The target was an OmpH family outer membrane protein.

Target sequence: MPEVKHADSALQLYQKSLEDLNESMTKEYSGKLNDYQTNGATMNDAVKQVKEQELGDLEQRIQKFQADAQDKFASKKDELYTPILKKAEDAIKAVAKDNSYAYVFDTSVGAVIYAQDSDNIMDLVKKKLGLK

Starting minibinder: DDDDEEEVEELERLLRRNQRQVKKAKQMLKKKKGKGDDDDIVIAKKFLLKVMNKLFKLKLRLIAISSL

Co-folded model of the target and the binder:
């Protein structure tokens, strides 16, 4: 199904955008950390404490972003693939109805002990979905 | 697919290893913060950042290849 390739590409682009945001935040942290290391000998204790607080705050923001991004990525995957799965399910149901089957089993799960090759509907489902 | 299941198992193993490394890095940071050597604190923070980034990428990869 060409929709699967489009969903794969969209998910990869979304993953890249999340990784780019993470890289931007961690580059900011690294820059502030290097500045702290380089200038620390010339800072009084009050300035040091403010800079340390800024580093801690940014670290917490990065941790929260990473957790939120994981949730957003999982939700994006579900959003992209759920309609594709529904389309495949509907095609299977339509083919089963057209051929008067009462049940369709997924033989890959190993619950089926015997099935005739003539009862394999995959070629009919591919035709219904417009696949070669 | 057996190949996808093997990749998931390897990624889960790597995830657990990196989670332990994040915990170790945080413990090192707490210990060195009490001792007051600024260069050692910076080294520990750089290590923590590196391990956090590895963990982030591993978690996204695991989500990408997991079954719906």
């Amino acid at each position: 199904m060409p929709e699967v390739k489009h969903a794969d590409s969209a998910l990869q682009l979304y993953q890249k955008s999340l990784e780019d945001l993470n890289e931007s935040m961690t580059k900011e942290y690294s820059g502030k950390l290097n500045d702290y290391q380089t200038n620390g000998a010339t800072m009084n204790d009050a300035v040091k404490q403010v800079k340390e607080q800024e580093l801690g705050d940014l670290e917490q923001r990065i941790q929260k972003f990473q957790a939120d991004a994981q949730d957003k990525f999982a939700s994006k995957k579900d959003e992209l693939y759920t309609p594709i799965l529904k389309k495949a399910e509907d095609a299977i149901k339509a083919v089963a109805k057209d051929n008067s089957y009462a049940y369709v089993f997924d033989t890959s799960v190993g619950a089926v002990i015997y099935a005739q090759d003539s009862d394999n509907i995959m070629d009919l489902v591919k035709k219904k979905l417009g696949l070669k | 697919d057996d190949d996808d299941e093997e990749e998931v198992e390897e990624l889960e193993r790597l995830l657990r290893r990196n989670q332990r490394q994040v915990k170790k890095a945080k413990q090192m940071l707490k210990k060195k913060k009490g001792k007051g050597d600024d260069d050692d604190i910076v080294i520990a923070k750089k290590f923590l950042l590196k391990v956090m980034n590895k963990l982030f990428k591993l978690k996204l990869r695991l989500i990408a290849i997991s079954s719906l």

All structures and binding effects here were computed rather than measured, and the predictions may be mistaken.

## Variant 1: Phe47Asn

Phe47, in the binder's second helix, made no lasting contact with the target. Replacing it with asparagine was expected to enhance affinity, and this variant became the incumbent. Asn47 made no lasting contact either, and binder Phe56 lost its packing against target Glu19. The contacts did not explain the gain.

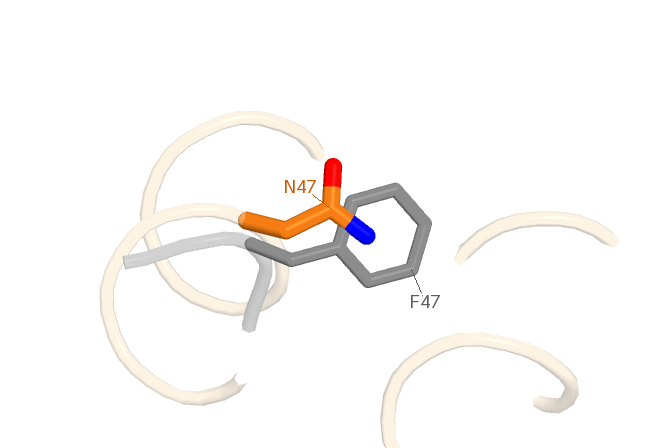
Phe47Asn, with the old side chain gray and the new one orange; target residues, blue in close-ups, are too distant to appear here. Throughout, dashed lines are the polar contacts of just the one model drawn; the discussion ignores those that don't recur across predictions.

## Variant 2: Ile65Gln

Ile65, at the end of the second helix, only grazed target Lys77. With glutamine there, predicted affinity was unchanged and the incumbent stayed. Gln65 was just as peripheral, which probably explained the tolerance. Elsewhere, binder Asp39 gained a hydrogen bond to target Gln37.

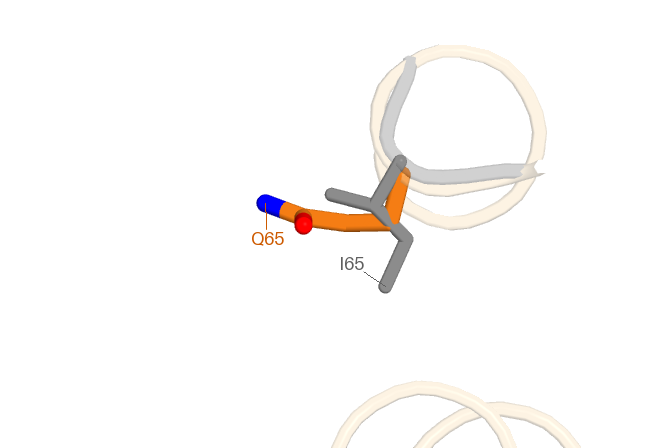
Ile65Gln, with no target residue near enough to be drawn.

## Variant 3: Met52His and Leu60Trp

In the second helix, Met52 rested against target Gln63, and Leu60 against Gln15, Gln70 and Phe73. Editing both brought a large predicted loss, and neither edit was kept.

His52 only brushed target Gln63 and Gln66. Trp60 left Gln70 and spread over Gln15, Leu18, Glu19, Ala69 and Phe73, while binder Lys45 gained a salt bridge to target Glu59. Looser packing at 52 or the bulk of the indole at 60 could have been responsible.

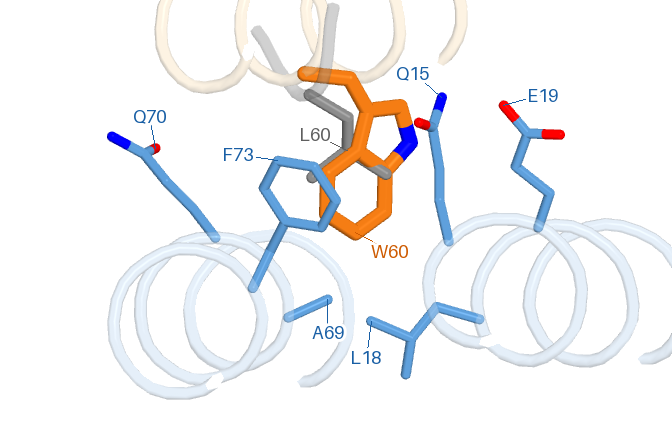
Leu60Trp among target Gln15, Leu18, Glu19, Ala69, Gln70 and Phe73.

## Variant 4: Leu68Val

The binder's C-terminal Leu68 lay in a loop against target Lys77, Asp78, Tyr81 and Leu85. Shortening it to valine made no appreciable difference to predicted affinity, so leucine remained. Val68 no longer reached Asp78 but kept the other partners, suggesting that a smaller hydrophobic group could cover this patch adequately.

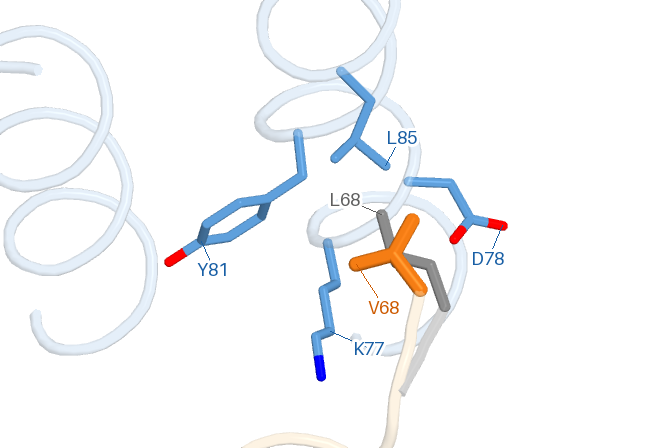
Leu68Val beside target Lys77, Asp78, Tyr81 and Leu85.

## Variant 5: Lys57Arg

Lys57, on the second helix, had only a glancing contact with target Glu19. The prediction for arginine was level with the incumbent, which stood. Arg57 preserved the positive charge and came no closer to a salt bridge, so the target probably saw little difference.

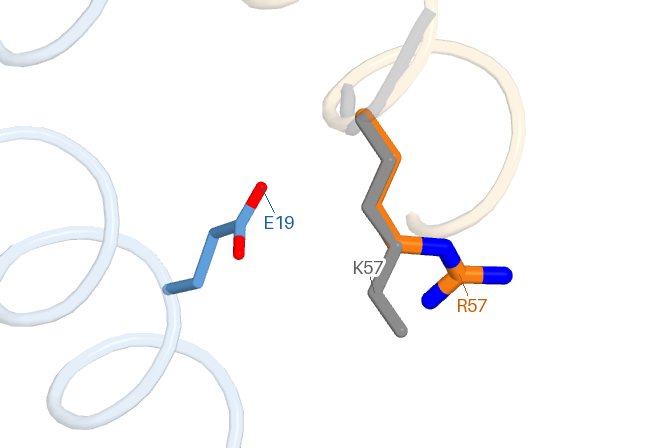
Lys57Arg near target Glu19.

## Variant 6: Val42Pro

Val42, early in the second helix, packed against target Leu33 and Gln37. Proline was expected to reduce affinity and was dropped. Pro42 touched the same residues, but binder Asp38 lost its salt bridge to target Lys48. Proline lacks the amide hydrogen used in helical hydrogen bonding, so it may have distorted this end of the helix.

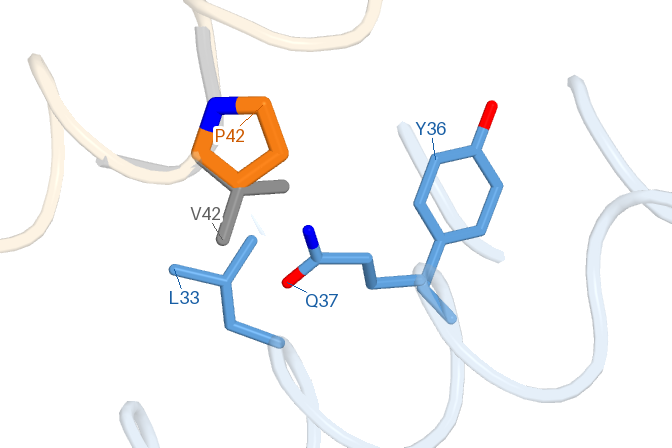
Val42Pro with target Leu33, Tyr36 and Gln37.

## Variant 7: Asp38Met

Asp38, near the start of the second helix, formed a salt bridge with target Lys48 but also sat near the like charge of target Glu52. Methionine left predicted affinity about where it was and was not adopted.

Met38 packed against target Tyr36 instead. Binder Asp39 gained a hydrogen bond to target Gln37, and binder Lys45 a salt bridge to target Glu59. These contacts and the relief of repulsion may have offset the lost pairing with Lys48.

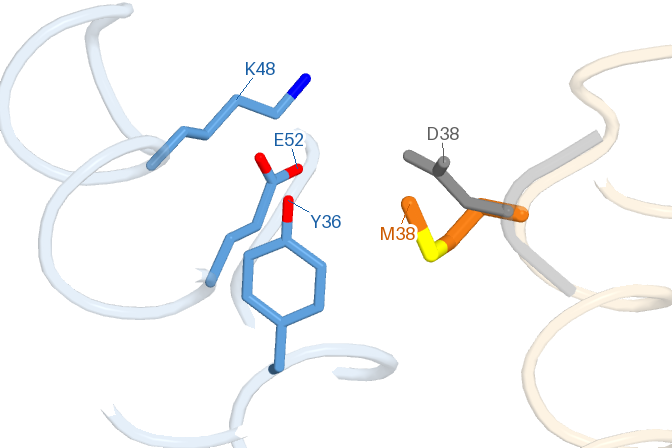
Asp38Met with target Tyr36, Lys48 and Glu52.

## Variant 8: Asp39Glu and Ala64Pro

Toward opposite ends of the second helix, Asp39 skimmed target Gln37, while Ala64 packed against target Phe73 and made a backbone hydrogen bond to Lys77. The pair produced a predicted loss and was discarded.

Glu39 had no stable partner. Pro64 touched target Leu11 and Phe73 but lacked the bond to Lys77, and binder Leu68 came away from Lys77, Asp78 and Leu85. Binder Val42 gained packing with target Tyr36, and binder Lys46 a hydrogen bond to Gln37. Proline plausibly displaced the tail, though neither edit was tested alone.

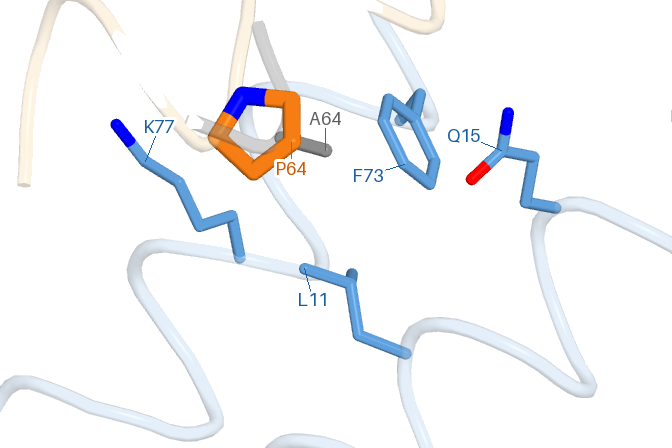
Ala64Pro with target Leu11, Gln15, Phe73 and Lys77.

## Variant 9: Lys45Ile

Lys45, in the second helix, leaned against target Leu33. Isoleucine gave a predicted loss, leaving the incumbent in place.

Ile45 added packing with target Tyr29. Binder Lys26 paired with target Glu59, binder Phe56 reached Leu18, and binder Asn53 touched Thr26 but lost its hydrogen bond to Gln66. Lysine may have suited the site because it offered both a hydrocarbon stem for Leu33 and a positive tip near Glu59.

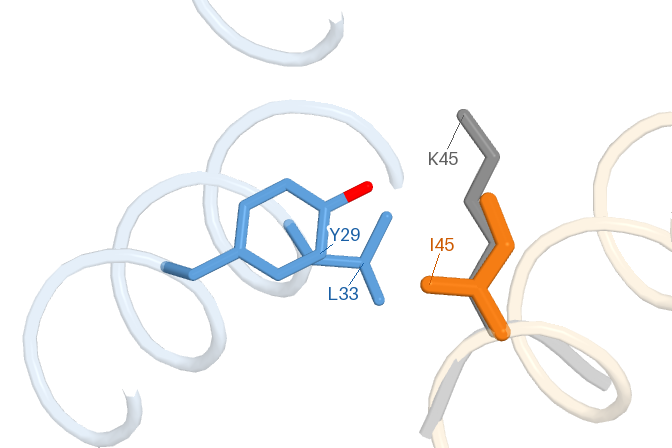
Lys45Ile against target Tyr29 and Leu33.

## Variant 10: Lys45Leu and Leu68Val

Lys45 contacted target Leu33, and the terminal Leu68 contacted Lys77, Asp78, Tyr81 and Leu85. Together these edits were expected to reduce affinity, and both were set aside. Leu45 still met Leu33, while Val68 retained only Tyr81 and Leu85. Since Leu68Val alone had been neutral, removing the lysine was the likelier cause, in line with the isoleucine result.

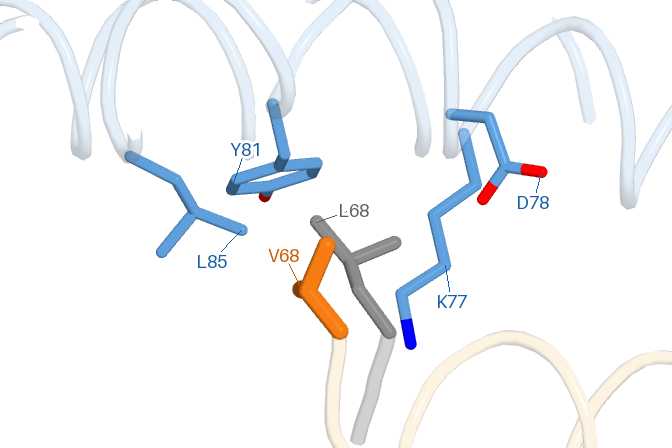
Leu68Val with target Lys77, Asp78, Tyr81 and Leu85.

## Variant 11: Arg61Leu

Arg61, late in the second helix, scarcely reached target Gln15. Leucine brought neither a predicted gain nor a loss, and arginine was retained. Leu61 was equally marginal, apparently too far out for charge or hydrophobicity to matter.

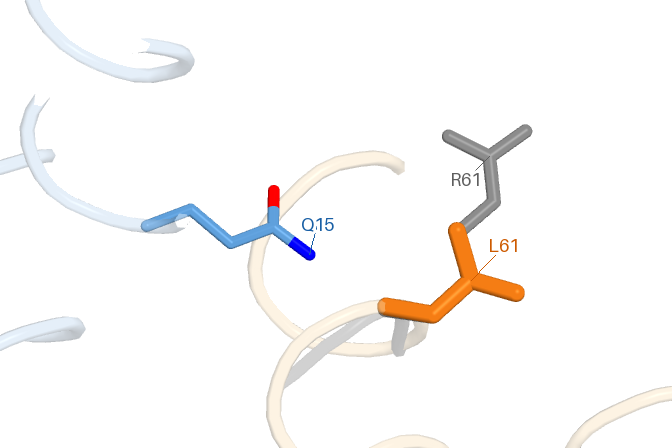
Arg61Leu near target Gln15.

## Variant 12: Asp38Glu and Leu68Val

Asp38 sat near target Glu52 and paired with Lys48, while Leu68 covered target Lys77, Asp78, Tyr81 and Leu85. Predicted affinity held steady with both edits, as did the incumbent. Glu38 reproduced the attraction and the repulsion, and Val68 kept Lys77 and Leu85. Both changes probably preserved enough of the original chemistry.

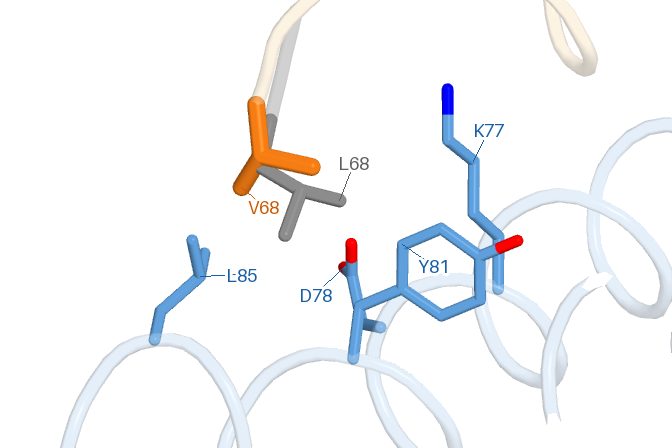
Leu68Val next to target Lys77, Asp78, Tyr81 and Leu85.

## Variant 13: Met52Arg and Lys59Asn

Along the second helix, Met52 packed against target Gln63 and Lys59 against target Gln70. The combination was predicted to be neutral and was not carried forward. Arg52 kept the Gln63 packing and formed a salt bridge with target Glu59, while Asn59 added a hydrogen bond to its Gln70 contact. The cost of shedding water may have cancelled these polar gains, or the edits may have offset each other.

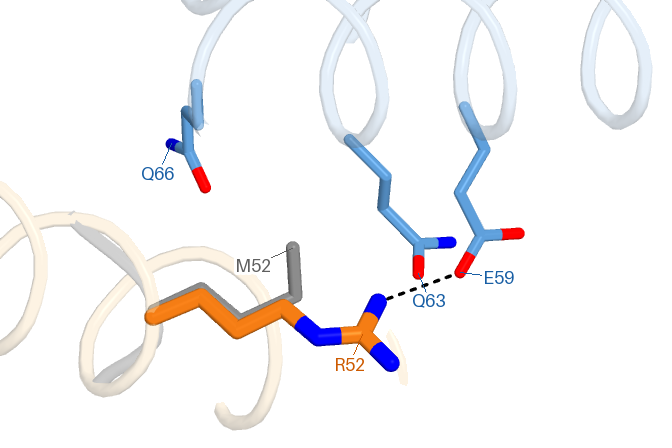
Met52Arg with target Glu59, Gln63 and Gln66.

## Variant 14: Val42Thr

Val42 lay against target Leu33 and Gln37. No real shift in affinity was expected from threonine, so valine stayed. Thr42 kept both contacts, probably because it has nearly the same branched shape and, unlike proline, retains the backbone amide hydrogen.

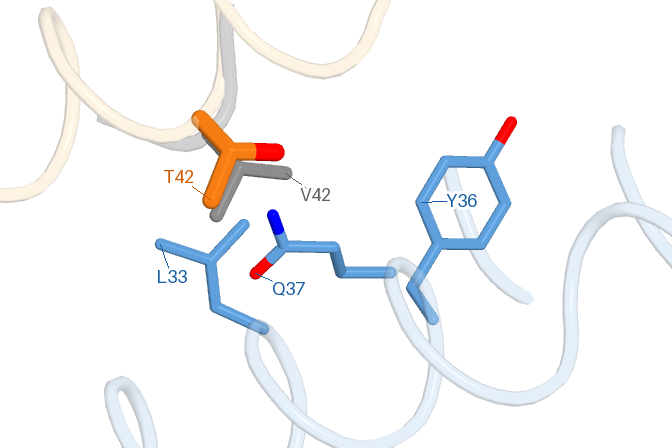
Val42Thr beside target Leu33, Tyr36 and Gln37.

## Variant 15: Met52Phe

The edit placed phenylalanine at Met52, the binder's packing partner for target Gln63. A predicted loss followed, and the incumbent stood. Like histidine earlier, Phe52 only grazed Gln63 and Gln66, although binder Asn53 gained contact with target Thr26. Flexible methionine and arginine had both settled against Gln63, so rigid rings seemed a poorer fit.

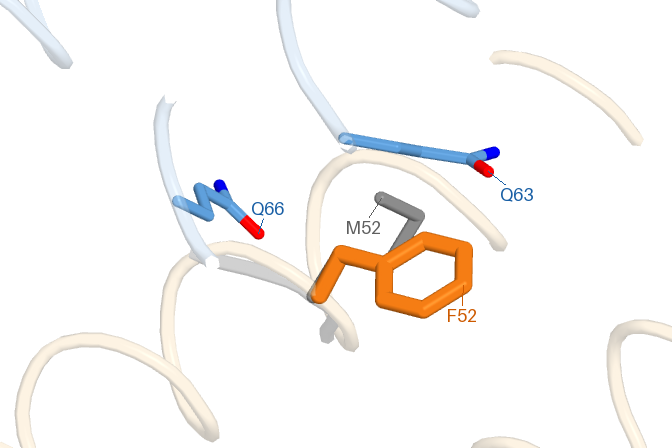
Met52Phe near target Gln63 and Gln66.

## Variant 16: Val8Ile

Val8, in the binder's first helix, had no persistent target contact. Isoleucine was neutral for predicted affinity and was not retained. Ile8 also stayed off the interface, where one extra carbon probably mattered little.

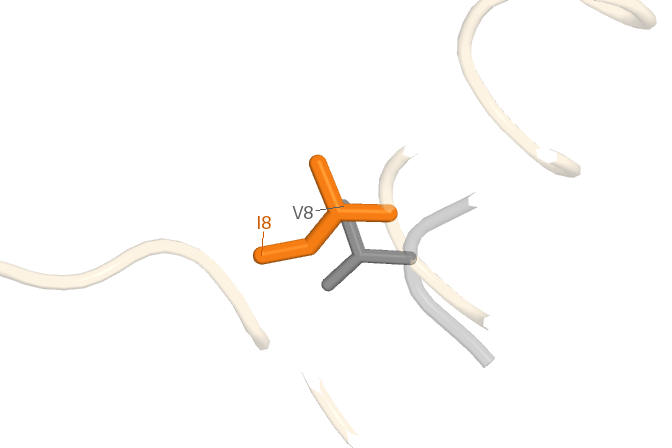
Val8Ile, with no target residue within drawing distance.

## Variant 17: Asp38Ile and Lys46Leu

Asp38 paired with target Lys48 close to Glu52. Lys46, further along the second helix, packed against target Leu33 and hydrogen-bonded to Asn34. The double edit was expected to enhance affinity and became the incumbent.

Ile38 packed against target Tyr36, and Leu46 against Ser30 and Leu33. Binder Asp39 gained a hydrogen bond to target Gln37, and binder Lys45 a salt bridge to target Glu59. Hydrophobic cover over this stretch may have been worth more than the polar bonds given up. Asp38Met had made similar contacts without a gain, which hinted at a role for Leu46, but neither edit was isolated.

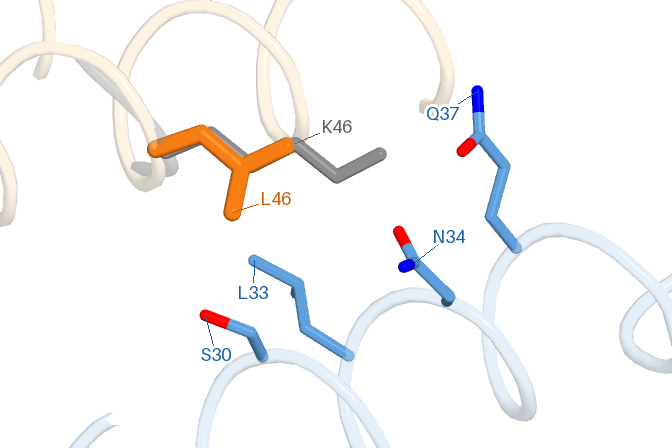
Lys46Leu with target Ser30, Leu33, Asn34 and Gln37.

## Variant 18: Lys45Arg and Ser66Asp

Lys45 now packed against target Leu33 and paired with Glu59, while Ser66, in the binder's terminal loop, made a backbone hydrogen bond to target Lys77. These edits gave a large predicted loss and were rejected. The binder could not be placed reliably on the target, so no new contacts could be read and the cause remained unresolved.

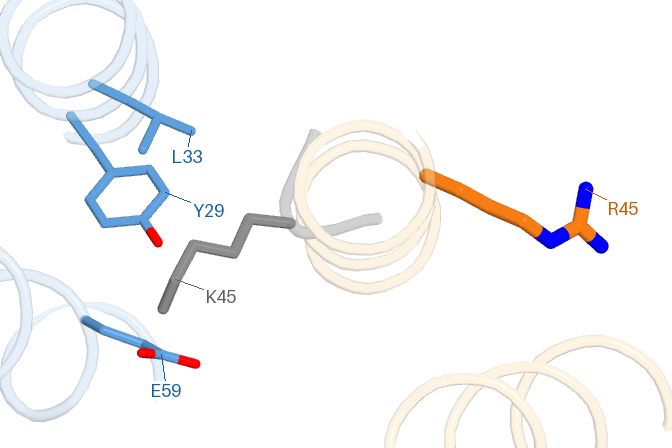
Lys45Arg, overlaid on the incumbent's pose, with target Tyr29, Leu33 and Glu59.

## Final design

Variant 17 was the best overall, carrying Asp38Ile, Lys46Leu and Phe47Asn. It showed a large predicted gain over the starting design, with a confidently modelled interface.

Final sequence: DDDDEEEVEELERLLRRNQRQVKKAKQMLKKKKGKGDIDDIVIAKLNLLKVMNKLFKLKLRLIAISSL

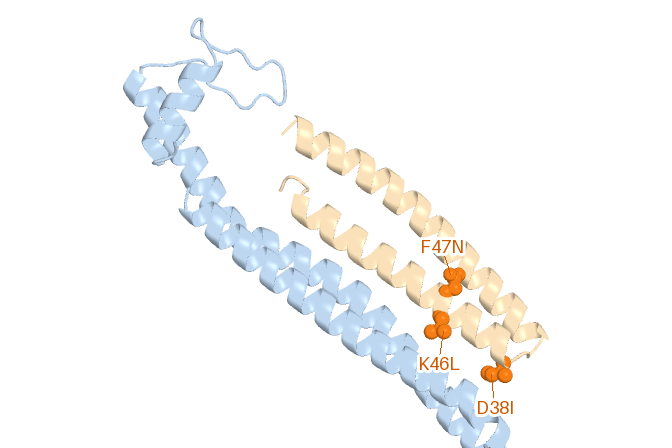
The final complex, with the target pale blue, the binder pale orange and side chains that differ from the start as orange spheres.

## What the predictions favored

The predictions favored a long binder helix laid along the target's helices. At one end, hydrophobic Ile38, Val42, Leu46 and Leu49 covered the target surface from Thr26 to Gln37, notably Tyr29, Leu33 and Tyr36, with threonine tolerated at 42. Lysine was preferred at 45, where it served both target Leu33 and Glu59. Off the interface, asparagine was favored over phenylalanine at 47.

In the middle, position 52 suited a long, flexible side chain against target Gln63. Binder Asn53 hydrogen-bonded to target Asn22 and Gln66, with Phe56 packed alongside, though neither was edited. Further on, binder Leu60, Ile63 and Ala64 gathered around target Phe73, and the backbone at 63, 64 and 66 engaged Lys77. A leucine or valine at 68 covered the patch around target Leu85.

The predictions argued against proline at 42, purely hydrophobic residues at 45 and rings at 52. Trp60, Pro64, Arg45 and Asp66 also warranted caution, although each appeared only in a paired edit. The substitutions tried at binder positions 8, 57, 61 and 65, at or beyond the rim of the interface, offered no predicted benefit.